# Shaping a minibinder for mitochondrial ribosomal protein L33

The target is the 39S ribosomal protein L33 of flatworms (Platyhelminthes), a component of the large subunit of the mitochondrial ribosome. Its binding site is a set of beta strands and the loops around them.

Target sequence: MSSPASSRGLVKIVLVLMESLSGSGHCIHGFRCKTQTTPKEVIAFDPLIQQNVIYREKKKIKTLHKTH

The starting binder, 80 residues long: LRIYYRLYVDDPDNPDAYLLGRELSFDPDTGIHRLLVVDPNEENPVPTVAEMLKSEMERLQAQGALRRTPPVRPYFGDNQ

Predicted starting complex, target first:
């Protein structure tokens, strides 16, 4: 008899590079669940224009290498 | 004094892959945690600042993707 539910306790995190939608080109690191189907968006401070702006997921990354 | 985490990440080559995190700060006005995050498997690990919403952190903890861990001070230079 198979289990009626698979374990849901082993969700994985995807590391993502997020880019400011202000057009400044500033990027930050973010995290999301692997199961999320939409690009991640957050409001964060963009130091190039000194304002809080929307950042959107640009790409998935596997390592924490410097981005500049 | 410091809160440390494992962040379990998707790695097809290593199903148990995780990053290490250390709490830096929490801003109650925005609900944003700032963490130092490091990859313990890098030859020269360098911590990076990352941000996470409180609601997102709680969800990930409930799902088991983010878990508190005993202190890992050497990865963050937190020798006391």
């Amino acid at each position: 008899m198979s289990s009626p539910a698979s374990s849901r306790g082993l969700v994985k995190i995807v590391l993502v590079l997020m880019e400011s939608l202000s057009g400044s080109g500033h990027c930050i690191h973010g995290f999301r669940c692997k199961t999320q189907t939409t690009p991640k968006e957050v409001i964060a401070f963009d130091p190039l224009i000194q304002q809080n702006v929307i950042y959107r997921e640009k790409k998935k990354i596997k390592t924490l290498h410097k981005t500049h | 004094l410091r809160i440390y985490y494992r962040l379990y990440v998707d790695d097809p080559d290593n199903p148990d892959a995780y990053l290490l995190g250390r709490e830096l700060s929490f801003d109650p006005d925005t609900g944003i945690h700032r963490l130092l995050v490091v990859d313990p498997n890098e030859e020269n690990p360098v911590p990076t600042v990352a941000e996470m919403l409180k609601s997102e952190m709680e969800r990930l903890q409930a799902q088991g993707a983010l878990r508190r861990t005993p202190p890992v001070r050497p990865y963050f230079g937190d020798n006391q």

The structures here are computed, and every effect on binding is a prediction drawn from them, not a measurement.

At the start, binder Tyr8 and Asp10 form backbone hydrogen bonds with target Ile13. The binder's strands cover target Phe31, and its first helix lies against target Val11, Ile13, Cys33 and Lys40. Each design is made from the best one so far, called the baseline, and compared with it.

## The first strand and the helix

Design 1 combines p.Leu7Asp in the first strand with p.Glu42Gln in a loop, and the pair is expected to hurt badly. Binder Leu7 rests against target Ile13 and Phe31, while Glu42 only grazes the target's tail. The variant cannot be placed reliably on the target. Burying a charge among hydrophobic groups is a plausible cause, though the two edits are not separated.

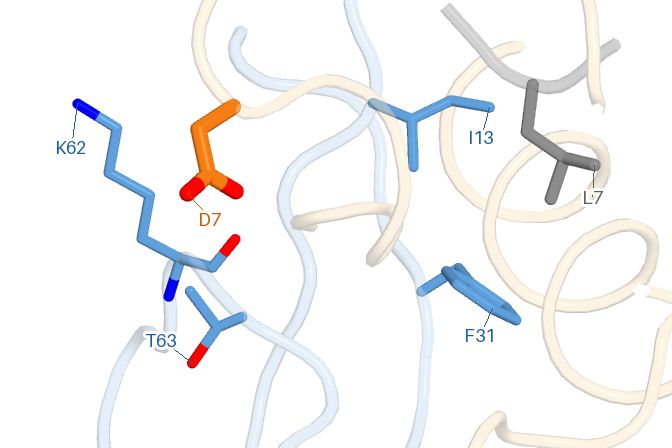
Binder p.Leu7Asp is drawn on the baseline's pose near target Ile13 and Phe31, with the old side chain gray, the new one orange and target residues blue. Dashes in these pictures mark polar contacts in a single prediction; the text counts only contacts that most of the models share.

Design 2 makes p.Leu60Phe in the helix, which is expected to help. Leucine touches target Ile13 and Cys33; phenylalanine keeps both and reaches Arg32, suggesting that the larger ring fills this surface better. Elsewhere, binder Ile32 meets target Ala44, and target His29 gains a contact with binder Ala50 and a backbone hydrogen bond with Glu51. Binder Val37 loses touch with target Phe31. This design becomes the baseline.

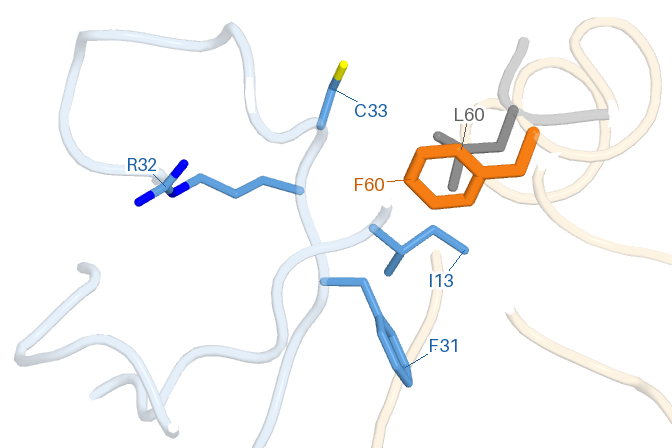
Binder p.Leu60Phe appears with target Ile13, Phe31, Arg32 and Cys33.

Design 3, p.Glu56Lys in the same helix, is expected to hurt severely. Binder Glu56 forms a salt bridge with target Lys40, and with lysine there the model finds no convincing complex. The likely reason is that attraction has turned into repulsion, and Glu56 stays.

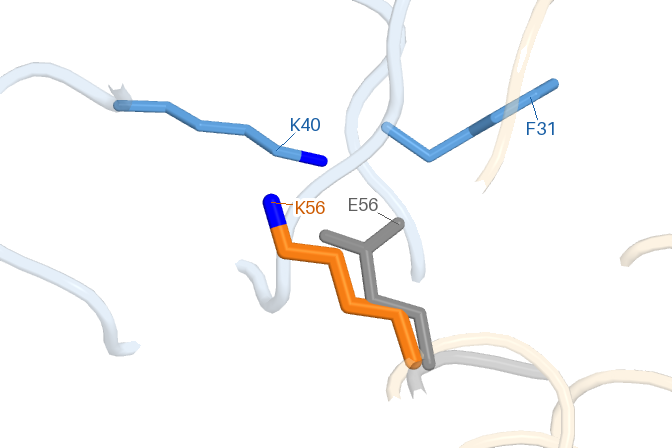
Binder p.Glu56Lys is laid onto the baseline's pose beside target Phe31 and Lys40.

With p.Phe60Tyr, design 4 is expected to make little difference. Tyrosine still meets target Ile13 and Cys33, and trades Arg32 for Phe31. Either aromatic ring seems to suit the spot, so the baseline keeps Phe60.

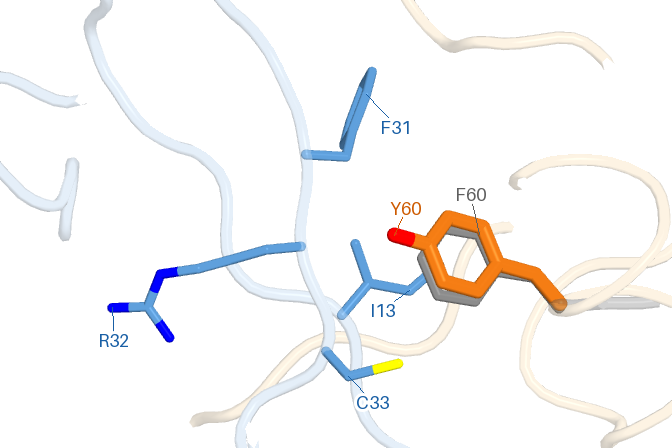
Target Ile13, Phe31, Arg32 and Cys33 are shown around binder p.Phe60Tyr.

## The strands and their neighboring loops

Design 5 pairs p.Asp10Glu in a loop with p.Glu51Tyr in the fourth strand, and predicted binding holds level. Binder Glu10 preserves the backbone bond to target Ile13 and the salt bridge to Lys34. Binder Tyr51, like the glutamate, lies against target Ile28 and bonds to the backbone of His29. Backbone bonds need no particular side chain, which may explain the tolerance. Neither edit is carried forward from this design.

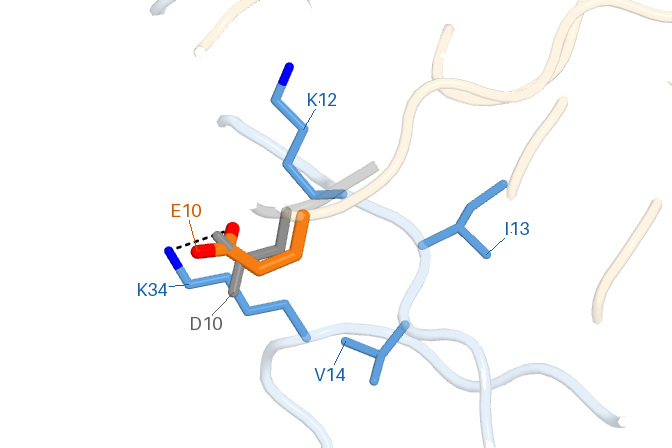
Binder p.Asp10Glu is shown with target Lys12, Ile13, Val14 and Lys34.

In design 6, p.Val37Glu in the third strand and p.Ala50Gly in the fourth are together expected to hurt a great deal. Binder Val37 normally touches target Leu64, and Ala50 sits against target His29 and Phe31; the variant has no dependable binding position. Glutamate brings charge to a nonpolar spot, while glycine removes a methyl group and loosens a strand. Either could be responsible, and both are dropped.

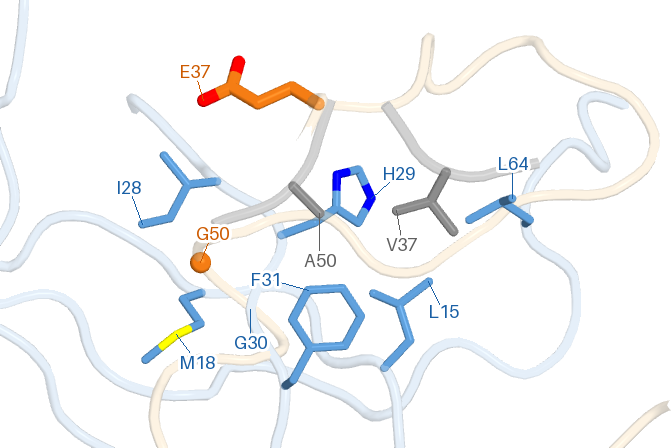
Binder p.Val37Glu and p.Ala50Gly are drawn on the baseline's pose near target His29, Phe31 and Leu64.

Design 7 brings p.Glu42Trp to a loop and p.Leu53Asp to the fourth strand, with no net effect expected. Tryptophan stays against target His65 but loses the glutamate's hydrogen bonds to it, and aspartate gives up the leucine's contact with target Val42. Meanwhile, binder Leu35 reaches target Phe31, and Ile32 leaves target Ala44. The losses may be minor or offset, and the baseline stands.

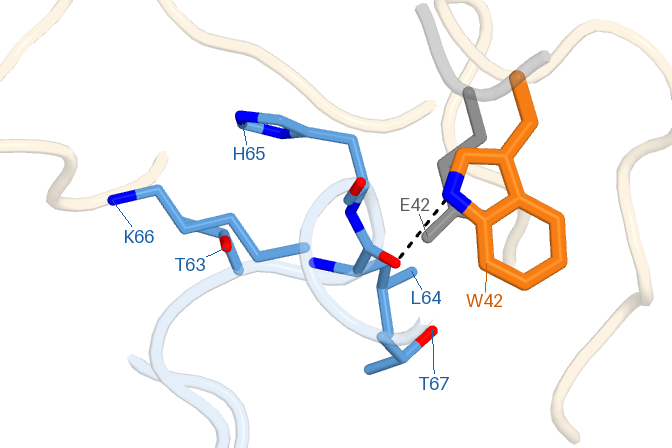
Binder p.Glu42Trp appears beside the target stretch from Thr63 to Thr67.

Design 8, p.Leu66Phe in the fifth strand, is expected to be neutral. Leucine only brushes target Ile13 and phenylalanine makes no lasting contact, so the position looks peripheral. Leu66 remains.

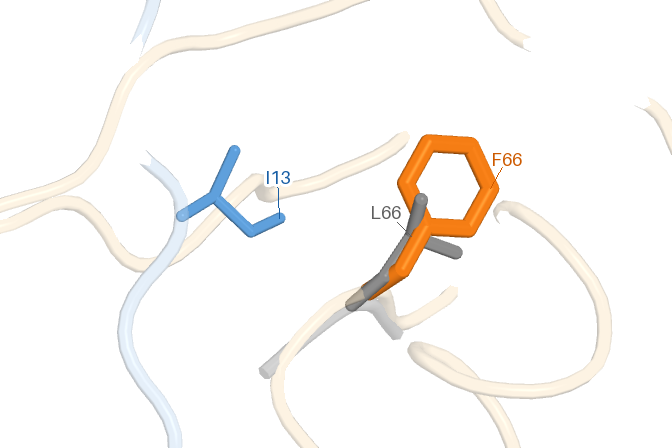
Binder p.Leu66Phe is shown with target Ile13.

Design 9 combines p.Val37Ser with p.Glu51Tyr and is expected to hurt sharply. In the baseline, binder Val37 meets target Leu64 and Glu51 meets target Ile28 and His29, but no trustworthy arrangement emerges for the variant, which is set aside. Because Tyr51 is tolerated in design 5, suspicion falls on serine, which is smaller and more polar than valine and less suited to a strand.

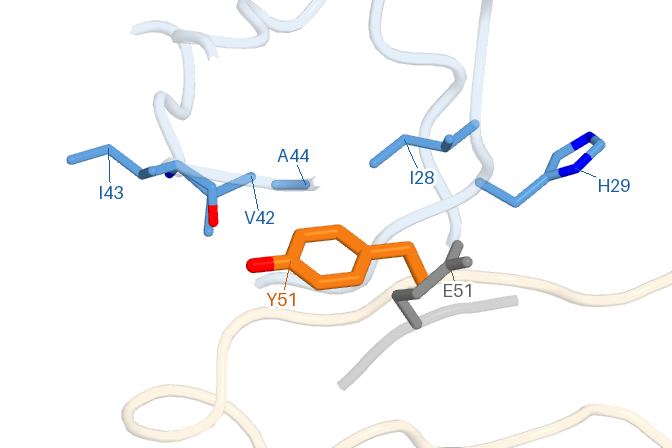
Binder p.Glu51Tyr is laid onto the baseline's pose near target Ile28, His29 and Val42.

Design 10 makes p.Thr48Ile and p.Glu51Tyr, both in the fourth strand, and the combination is expected to help. Binder Ile48 keeps the threonine's contact with target His29 and adds Leu64, while Tyr51 retains the glutamate's partners. Binder Asp39 also takes over from Val37 against target Leu64. Extra hydrophobic contact from isoleucine is a reasonable explanation, although that edit is never tested alone. Both edits enter the baseline.

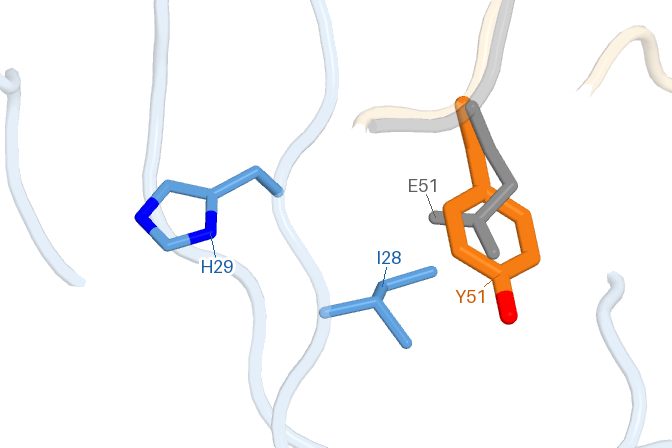
Binder p.Glu51Tyr appears with target Ile28 and His29.

Little change is expected from design 11, p.Val37Ile. Valine now only skims target Phe31 and Leu64, and isoleucine settles against Phe31 without a predicted benefit. Val37 stays. Alongside designs 6 and 9, this suggests a need for a branched hydrophobic residue, perhaps to support the binder's own fold.

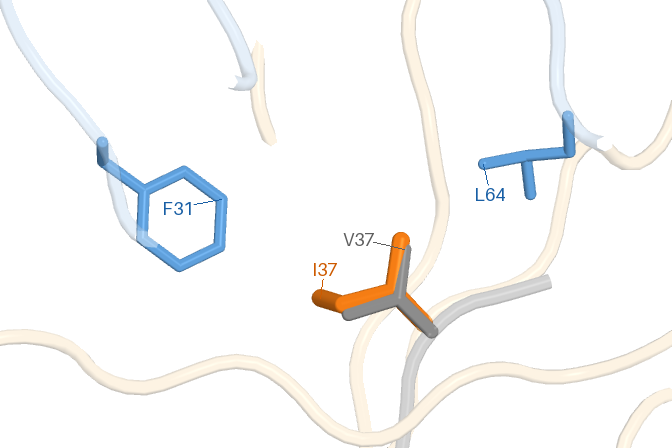
Target Phe31 and Leu64 are drawn beside binder p.Val37Ile.

Design 12 joins p.Val9Gln, just past the first strand, with p.Ala50Lys, and is expected to hurt greatly. Binder Val9 lies against target Ile13 and Ala50 against target His29 and Phe31; after the edits, the binder's placement is uncertain. Longer polar or charged side chains probably fit these close contacts poorly, but the blame cannot be divided. Neither edit is kept.

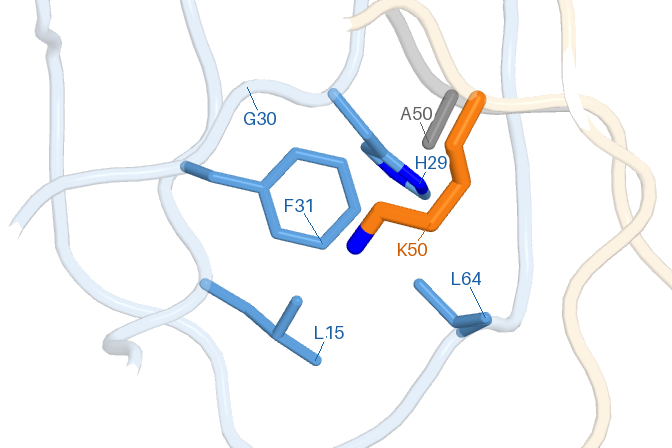
Binder p.Ala50Lys is shown with target Leu15, His29, Gly30 and Phe31.

## Around the target's lysines and histidines

Design 13, p.Asp10Tyr, is expected neither to help nor to hurt. Tyrosine keeps the backbone bond to target Ile13 and still leans on Lys34, but the salt bridge disappears, as does the contact between binder Leu19 and target Leu64. That bridge appears dispensable, though the baseline retains Asp10.

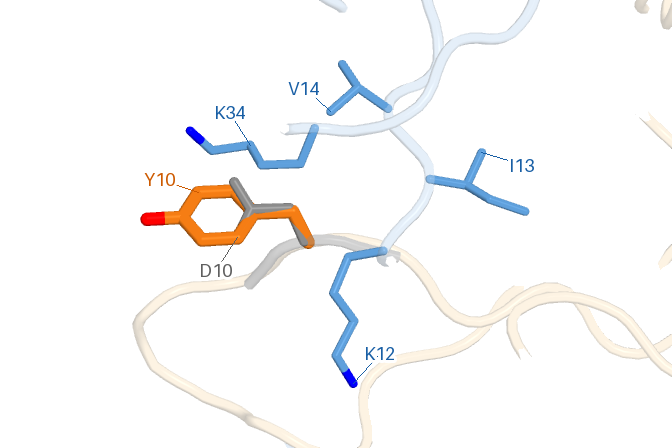
Binder p.Asp10Tyr appears with target Lys12, Ile13, Val14 and Lys34.

For design 14, p.Glu42Ile, predicted binding is about the same. This loop position shifts its contact from target His65 to Leu64, and binder Val46 picks up target Lys66. The target's tail seems to accept several arrangements, and Glu42 stays.

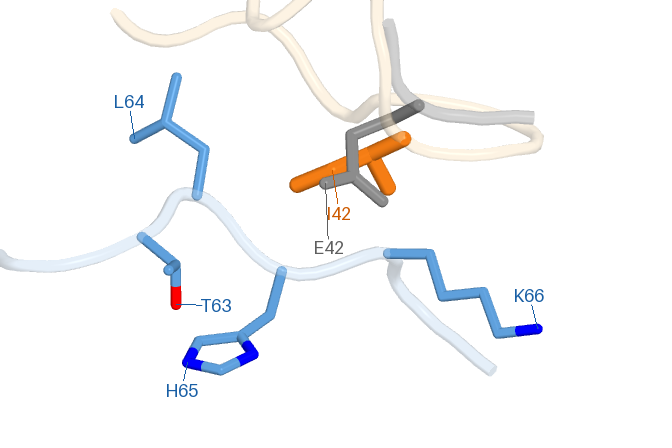
Binder p.Glu42Ile is drawn beside target Thr63, Leu64, His65 and Lys66.

Design 15 shortens a helix side chain with p.Glu56Asp, an edit expected to help. Aspartate keeps the salt bridge to target Lys40, even as binder Arg59 brings its own positive charge near that lysine. Binder Val46 replaces Glu42 against target His65, and Leu19 leaves target Leu64. The shorter acid may offer better geometry, but the contacts do not clearly explain the gain. Asp56 joins the baseline.

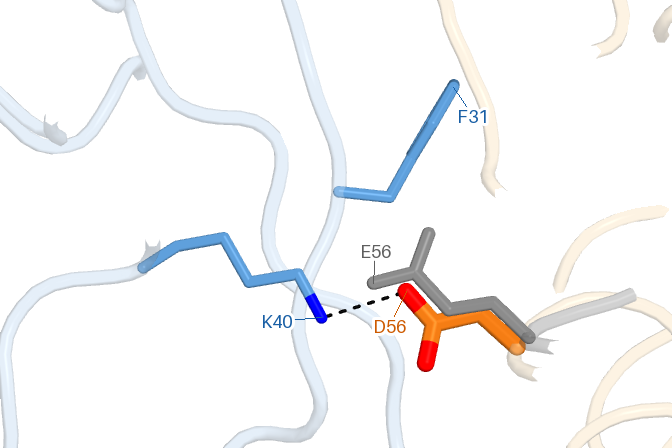
Binder p.Glu56Asp is shown with target Phe31 and Lys40.

Design 16, p.Tyr51His in the fourth strand, is expected to leave binding much as it is. Histidine preserves the contact with target Ile28 and the backbone pairing with His29, and adds a hydrogen bond to the His29 backbone. Binder Glu42 returns to target His65 in place of Val46. The added bond brings no evident advantage, so Tyr51 stays.

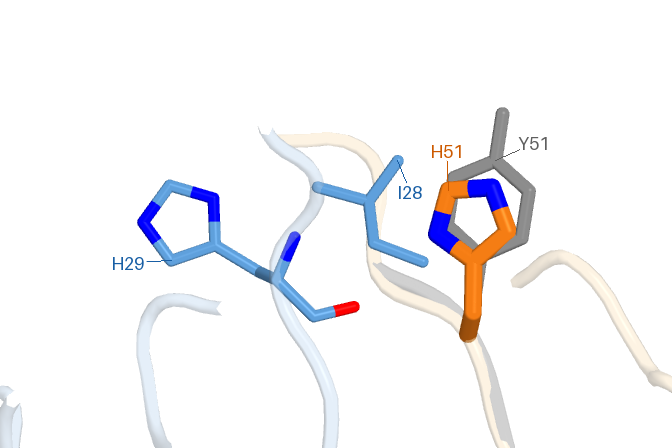
Target Ile28 and His29 are drawn next to binder p.Tyr51His.

## What this target wants from a binder

Design 15 is the best overall, carrying p.Thr48Ile, p.Glu51Tyr, p.Glu56Asp and p.Leu60Phe. It is predicted to bind far better than the start, and its interface is modeled with confidence.

Its sequence: LRIYYRLYVDDPDNPDAYLLGRELSFDPDTGIHRLLVVDPNEENPVPIVAYMLKSDMERFQAQGALRRTPPVRPYFGDNQ

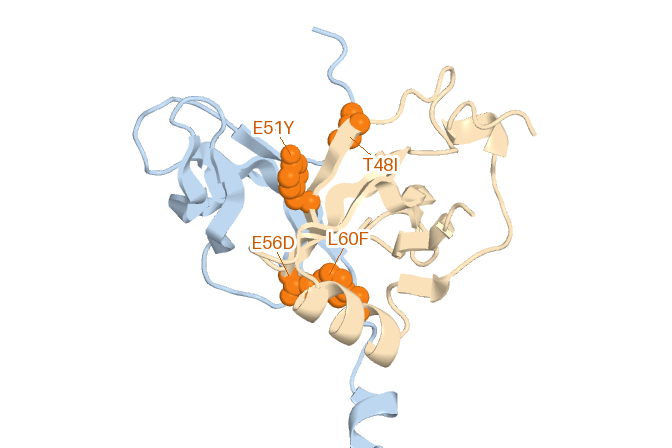
The whole final complex shows the target in pale blue and the binder in pale orange, with side chains that differ from the start as orange spheres.

The predictions favor a hydrophobic cover over target Ile13, Phe31 and Cys33, supplied by binder Leu7, Val9, Ala50, Met52 and an aromatic ring at position 60. They also favor valine or isoleucine at binder position 37, and Ile48, tested together with Tyr51, reaching toward target His29 and Leu64. Opposite target Lys40, binder position 56 does best with an acid, aspartate ahead of glutamate.

Backbone hydrogen bonds tie binder positions 8 and 10 to target Ile13, and position 51 to target His29. Positions 10 and 51 accept varied side chains, and the edits at 53 and 66, like tryptophan or isoleucine at 42, appear tolerated.

The models argue most clearly against a positive charge at binder position 56. They also warn against polar or charged residues at 7, 9 and 37, and against glycine or lysine at 50, though those warnings rest on paired edits.